Single edits to a nanobody against a MafI family immunity protein

Target, a MafI family immunity protein from Streptomycetaceae (possibly one domain of it): MARPCSPPCREIVSMPAAYPSLTRALAEALVDVLWFIDGCEDEQMDPDDAVKVLEGVAYIVSNLSREQRDEFLDLLGTMAREEADPSRRAFLEEFPDDFGLVEDAV

Starting nanobody: QVQLVESGGGMVQPGGSLRLSCAASGFFIRLYNLSWVRRAPGKGPEWVSTINRRNGDTNYADSVKGRFTISRDNAKNTLYLQMNSLKPEDTALYYCAAGRRRDGVDHWGQGTQVTVSS

Folding the sequences together gives this model.
Amino acid sequence: MARPCSPPCREIVSMPAAYPSLTRALAEALVDVLWFIDGCEDEQMDPDDAVKVLEGVAYIVSNLSREQRDEFLDLLGTMAREEADPSRRAFLEEFPDDFGLVEDAV
Amino acid sequence: QVQLVESGGGMVQPGGSLRLSCAASGFFIRLYNLSWVRRAPGKGPEWVSTINRRNGDTNYADSVKGRFTISRDNAKNTLYLQMNSLKPEDTALYYCAAGRRRDGVDHWGQGTQVTVSS
């Protein structure tokens, strides 16, 4: 809840700030969906369905070009540095290894 | 397409150590519960250790607790079993296994032989 400033300050009618880019917004949405599914217990979501969705995303992500992968890694790093929730931050930090965004040693 | 390939087995003297590796291809190990299972000569399969896919919690059979350590490297898509203080009764064919459900296996490896003898 924001308190109004003294009279000379501009009061902003509260709307969430737009994301810095469409790409950032879509990445935020994707991560939220994956984070939710990954965290579901077997009783909350059928693990066959959960893994199918997560694998589908991982295969798409693992097939990005080198340039696309580097761009997404930079974005994930920025998101993690800005993330206040330790659980979500850990998910963001581990995402490259977990979803195949790492350089192949071979 | 989907494959688990174990390596690192061999012959070792009692009290020795070995590290087994299990390289996965065609799927991402992070998304699966991962286990080591062994089959001693003339015996049925014996569960050794598991990593839970969601939280990474590890569990061990009493017979290996304190001596064996299961771990994974998601970047390399590889599961490991560090075996210390090996005993003759640890002699077995060691398999890695991956399953989406806690109590099931979707993929099995071919096995790597561990022999502990003088």

The site is largely acidic. It takes in the target's Asp38, a loop bearing Glu41, Asp42 and Asp46, a helical stretch from Pro47 to Ser62, and a patch around Asp98. The helical stretch also offers nonpolar surface at Val51, Leu54 and Ala58. All structures and binding outcomes here are computed, and none is measured. Numbering is sequential along each chain, without an antibody scheme. Each variant is compared with the baseline, the best design up to that point.

1. L31S replaces a CDR1 leucine that rests against the target's Leu54 and Glu55. With it introduced, predicted affinity falls sharply. The variant has no reliable modelled pose, so its contacts cannot be read. Serine is probably too small and polar to cover this part of the helix.

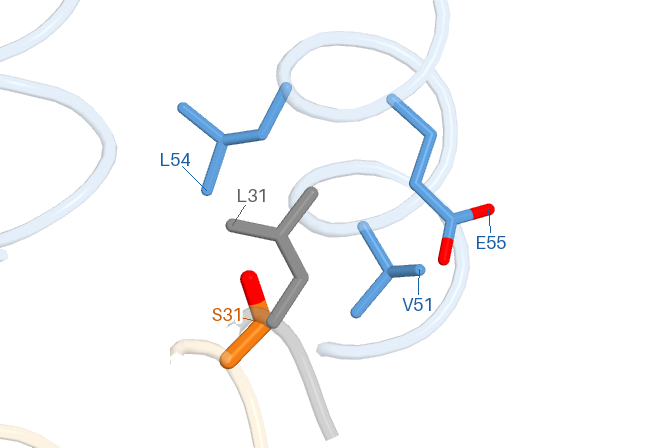
L31S beside target Val51, Leu54 and Glu55, with the old side chain gray, the new one orange and the target's residues blue. Throughout, dashed lines are the polar contacts of just the one model drawn; the text counts only contacts that most of the models share.

2. F28Y adds a hydroxyl to the CDR1 ring lying on the target's Ala58 and Ser62. The variant is predicted to bind far less strongly than the baseline. It cannot be placed on the target with confidence, perhaps because the hydroxyl finds neither room nor a hydrogen-bond partner.

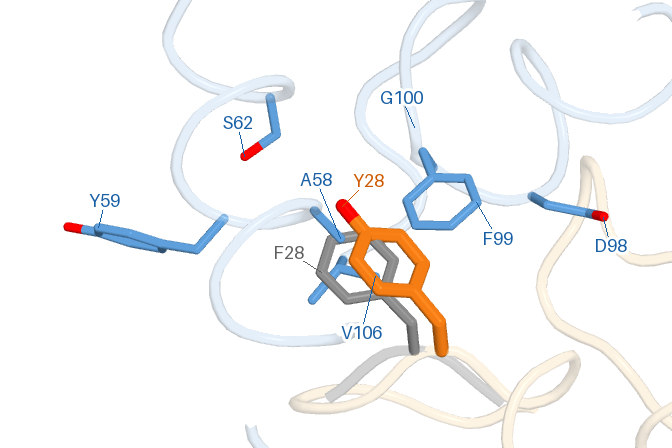
F28Y with target residues including Ala58, Tyr59 and Ser62.

3. R100V changes a CDR3 arginine that lies against the target's Asp48 and Val51 and forms a salt bridge with Asp48. Introducing it is expected to raise binding greatly, and the variant becomes the baseline. Val100 sits against the target's Pro47, Asp48 and Val51. The position's salt bridge is gone, as is one between binder Arg102 and target Asp42, which suggests that a compact nonpolar fit is worth more here than charge pairing.

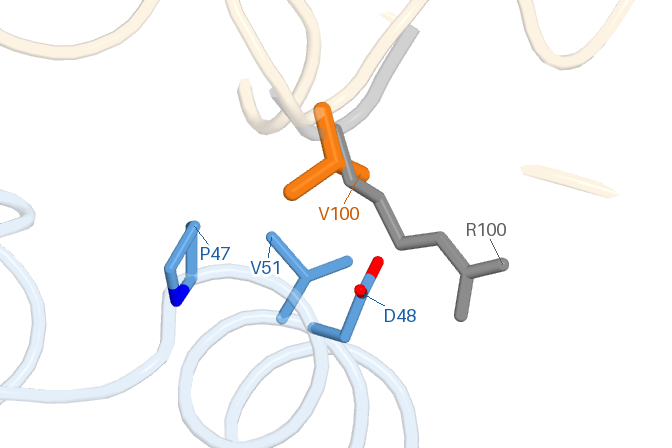
R100V beside target Pro47, Asp48 and Val51.

4. R53K alters the CDR2 arginine that forms a salt bridge with the target's Asp42. Swapped into the baseline, it impairs predicted binding. Lysine keeps the bridge, while binder Phe28 loses contact with target Tyr59. Charge alone seems insufficient, and arginine's broad, flat guanidinium group may meet the carboxylate better.

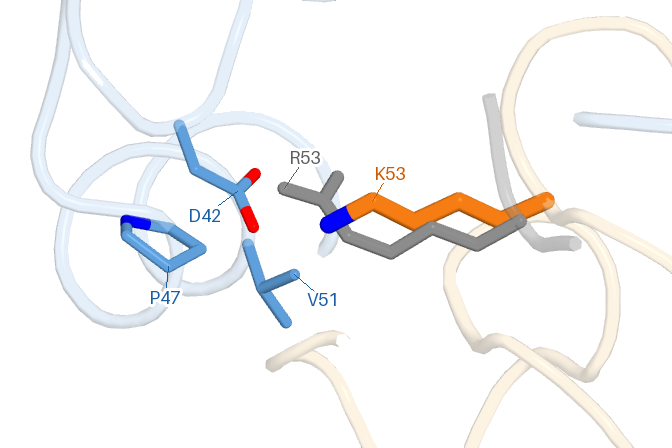
R53K beside target Asp42, Pro47 and Val51.

5. The binder is altered by F27Y, at a CDR1 phenylalanine that only grazes the target's Glu55. Its modelled grip loosens greatly. Tyrosine is just as marginal a contact, while binder Arg54 trades a salt bridge with target Glu41 for a hydrogen bond to the backbone of target Asp38. The local contacts do not explain so large a loss.

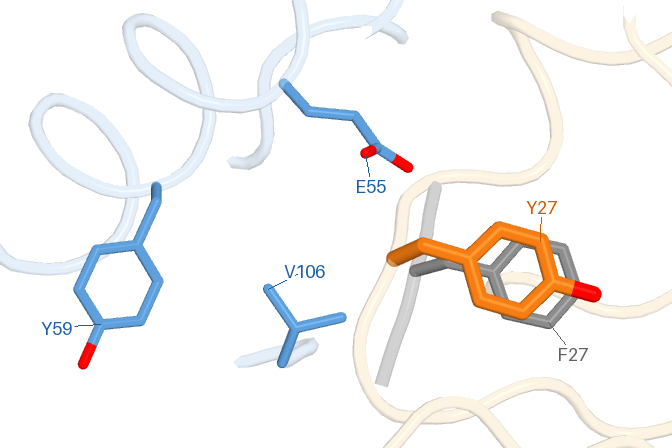
F27Y with target Glu55, Tyr59 and Val106.

6. R53N puts a short, neutral amide in place of the arginine paired with the target's Asp42. It leaves the nanobody a much weaker binder in the prediction. Asn53 makes no consistent contact, and binder Arg54 loses its salt bridge with target Glu41. Asparagine likely lacks both the reach and the charge to hold this acidic loop.

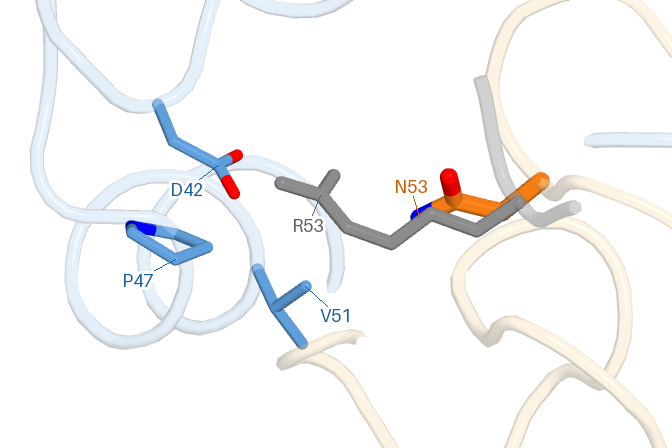
R53N beside target Asp42, Pro47 and Val51.

7. V100L enlarges the valine nestled against the target's Pro47, Asp48 and Val51. With leucine in place, computed affinity drops steeply. No dependable pose emerges. Space may be tight for a larger branched side chain, whereas the original arginine, though longer, could bend away.

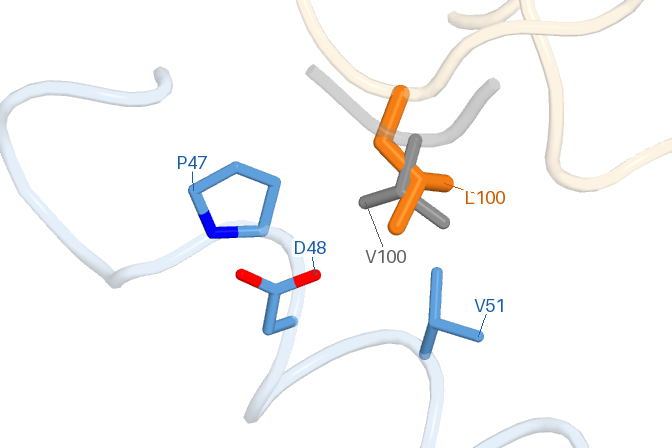
V100L beside target Pro47, Asp48 and Val51.

8. R102N replaces a CDR3 arginine that has no lasting target contact in the baseline. The variant is predicted to bind about as strongly as the baseline, and the edit is not carried forward. Asn102 only brushes the target's Asp42, so the position appears to contribute little in this setting.

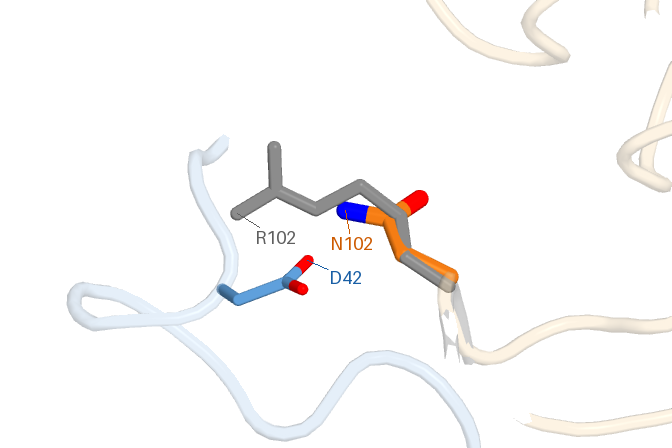
R102N beside target Asp42.

9. R101S removes a CDR3 arginine that forms salt bridges with the target's Asp46 and Asp48 and leans on Pro47. Introducing it is expected to lower binding substantially. Serine merely skims the target's Asp42 and Pro47. Unlike its neighbour at 102, this arginine is well engaged, and losing its charge pairing and packing together probably explains the fall.

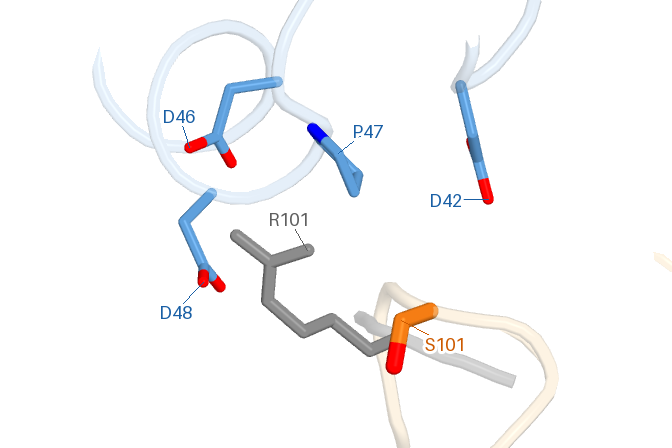
R101S with target Asp42, Asp46, Pro47 and Asp48.

10. V100I adds a carbon to the valine contacting the target's Pro47, Asp48 and Val51. Placed in the baseline, it severely impairs predicted binding. As with leucine, the bound arrangement is uncertain. Isoleucine shares valine's branching next to the backbone, so extra bulk is the likelier cause.

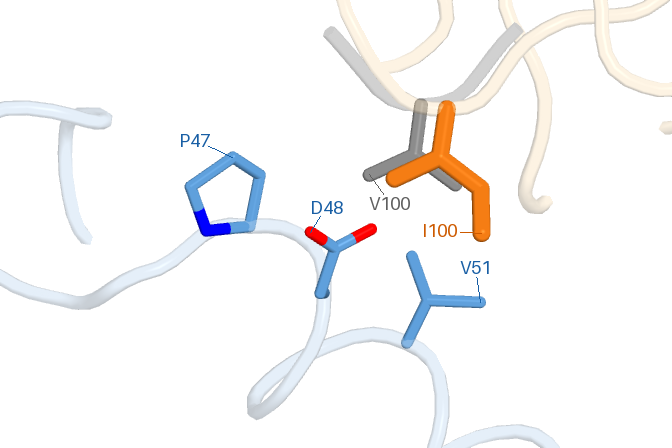
V100I beside target Pro47, Asp48 and Val51.

11. The binder is altered by R54H, at a CDR2 arginine that lies against the target's Glu41 and pairs with its charge. Its predicted grip tightens, and the edit joins R100V in the baseline. His54 stays against Glu41 and hydrogen-bonds to target Asp42. Elsewhere, binder Phe28 gains contact with target Glu55, and binder Arg102 regains its salt bridge with Asp42. A compact polar ring may fit this loop better than a long charged chain.

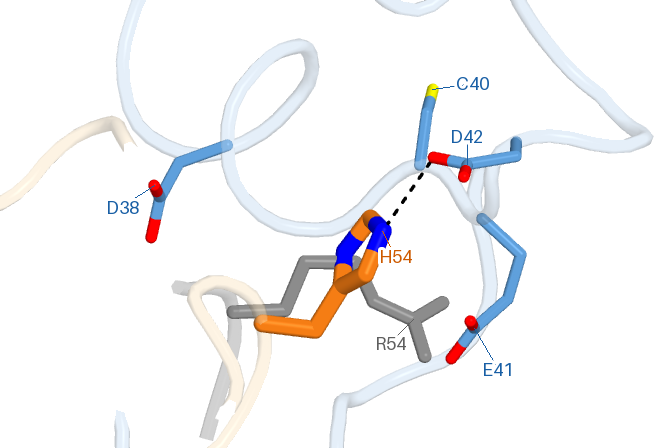
R54H with target Asp38, Cys40, Glu41 and Asp42.

12. Y32N replaces a CDR1 tyrosine that covers the target's Val51 and Glu55 and hydrogen-bonds to Glu55. It leaves a far weaker predicted binder. No trustworthy pose is found. Asparagine can form hydrogen bonds, but presumably supplies neither the ring's surface nor the hydroxyl's reach.

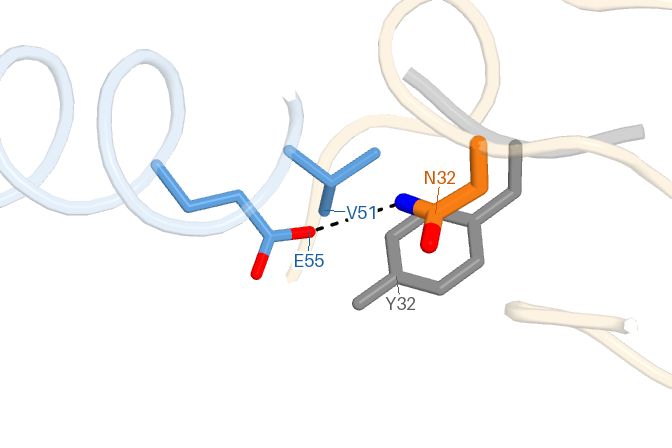
Y32N beside target Val51 and Glu55.

13. R53Y substitutes an aromatic ring for the arginine bridging to the target's Asp42. With it introduced, modelled affinity falls a long way, and the binder's placement becomes unreliable. Taken with lysine and asparagine, this suggests that the position needs both arginine's charge and its shape.

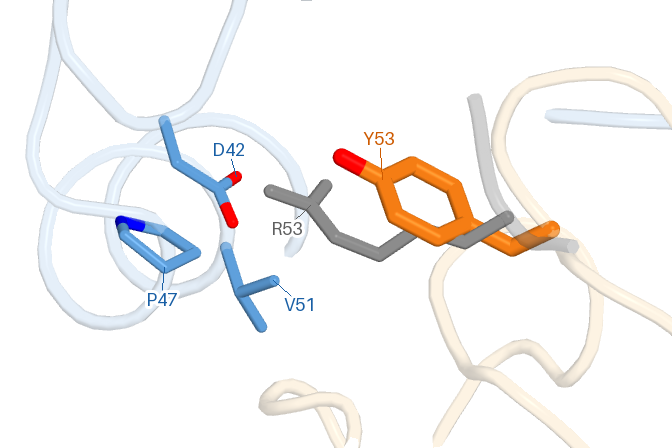
R53Y beside target Asp42, Pro47 and Val51.

14. H54M replaces the histidine that touches the target's Glu41 and hydrogen-bonds to Asp42. The variant is computed to bind less strongly than the baseline. Methionine rests on target Gly39 instead, and binder Phe28 loses its packing against target Glu55. The likely cost is the hydrogen bond, which methionine's side chain cannot donate.

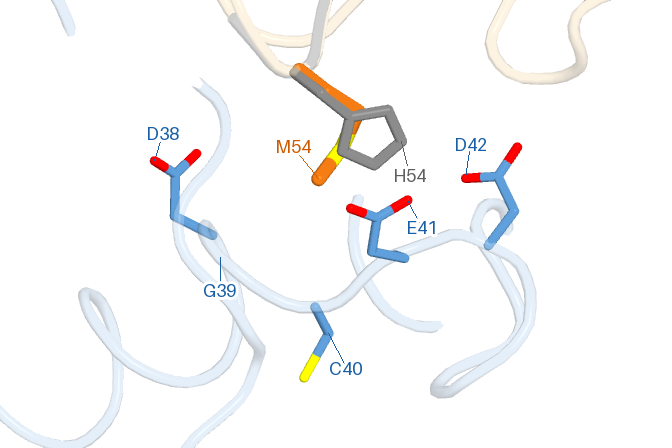
H54M with the target stretch from Asp38 to Asp42.

15. L31F enlarges the CDR1 leucine, which in this baseline contacts the target's Val51, Leu54 and Glu55. Introducing it is expected to raise binding, and it is carried forward with R100V and R54H. Phe31 keeps those contacts and reaches target Phe99, while binder Asn74 gains contact with target Asp97. Serine, leucine and phenylalanine together suggest that this patch rewards more nonpolar surface.

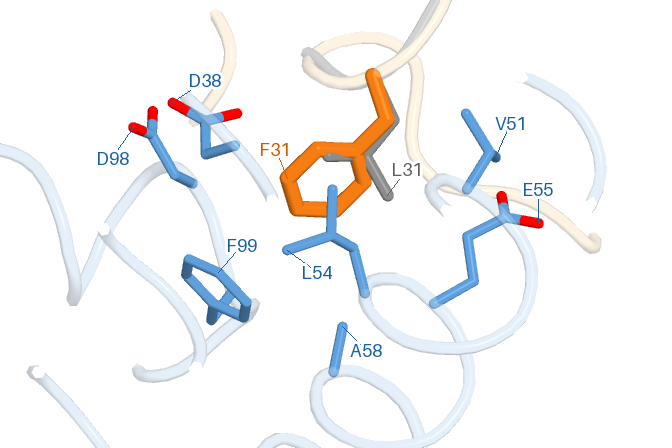
L31F with target residues including Val51, Leu54, Glu55 and Phe99.

16. R30N changes a CDR1 arginine that forms salt bridges with the target's Asp38 and Asp98 and lies along Asp98. Swapped into the baseline, it greatly impairs predicted binding. Asn30 still touches Asp98 but forms neither bridge. Binder Phe31 gains contact with target Ala58, apparently too little to offset the lost charge pairing.

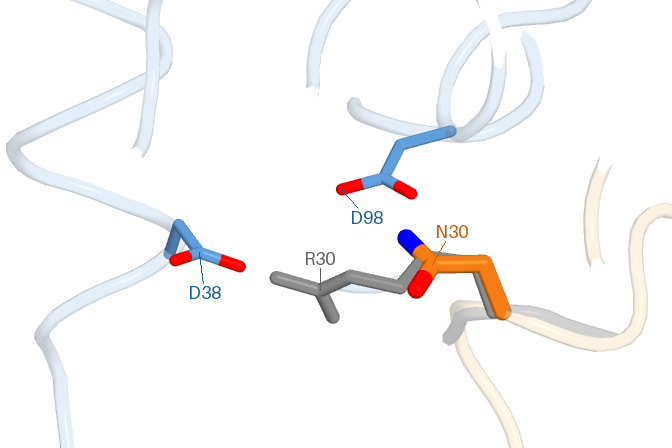
R30N beside target Asp38 and Asp98.

The best design overall carries L31F, R54H and R100V. It has a confidently modelled interface and is predicted to bind far more strongly than the starting nanobody.

Final sequence: QVQLVESGGGMVQPGGSLRLSCAASGFFIRFYNLSWVRRAPGKGPEWVSTINRHNGDTNYADSVKGRFTISRDNAKNTLYLQMNSLKPEDTALYYCAAGVRRDGVDHWGQGTQVTVSS

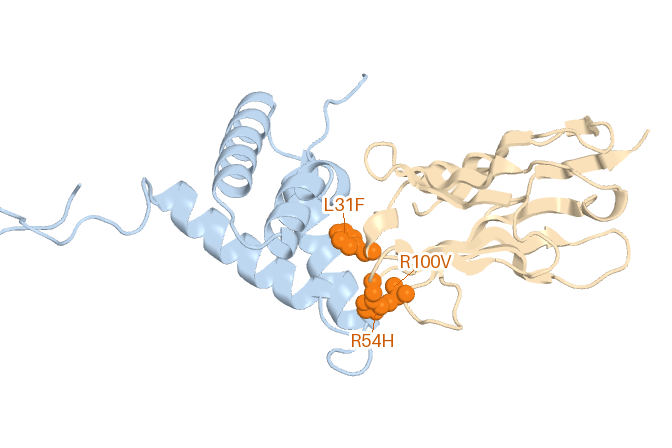
The whole final complex, with the target pale blue, the binder pale orange and the side chains changed by L31F, R54H and R100V as orange spheres.

The predictions favor a binder that combines closely fitted packing along the target's helix with arginines directed at specific aspartates. On the binder, the packing comes from Phe28, a large nonpolar ring at 31, Tyr32 with its hydrogen bond to target Glu55, and a small valine at 100. The charge pairing comes from Arg30 with target Asp38 and Asp98, Arg53 with target Asp42, and Arg101 with target Asp46 and Asp48. At binder position 54, a hydrogen-bonding histidine is preferred to arginine or methionine. Position 102 tolerates asparagine while its arginine is disengaged, but that may not hold in the final design, where Arg102 pairs with target Asp42 and Glu43.

The predictions argue against tyrosine at binder positions 27 and 28, small polar residues at 30, 31, 32, 53 and 101, lysine or tyrosine at 53, and leucine or isoleucine at 100. They also caution against assuming that an acidic site wants positive charge everywhere, since positions 54 and 100 both fare better with a suitable smaller residue than with arginine.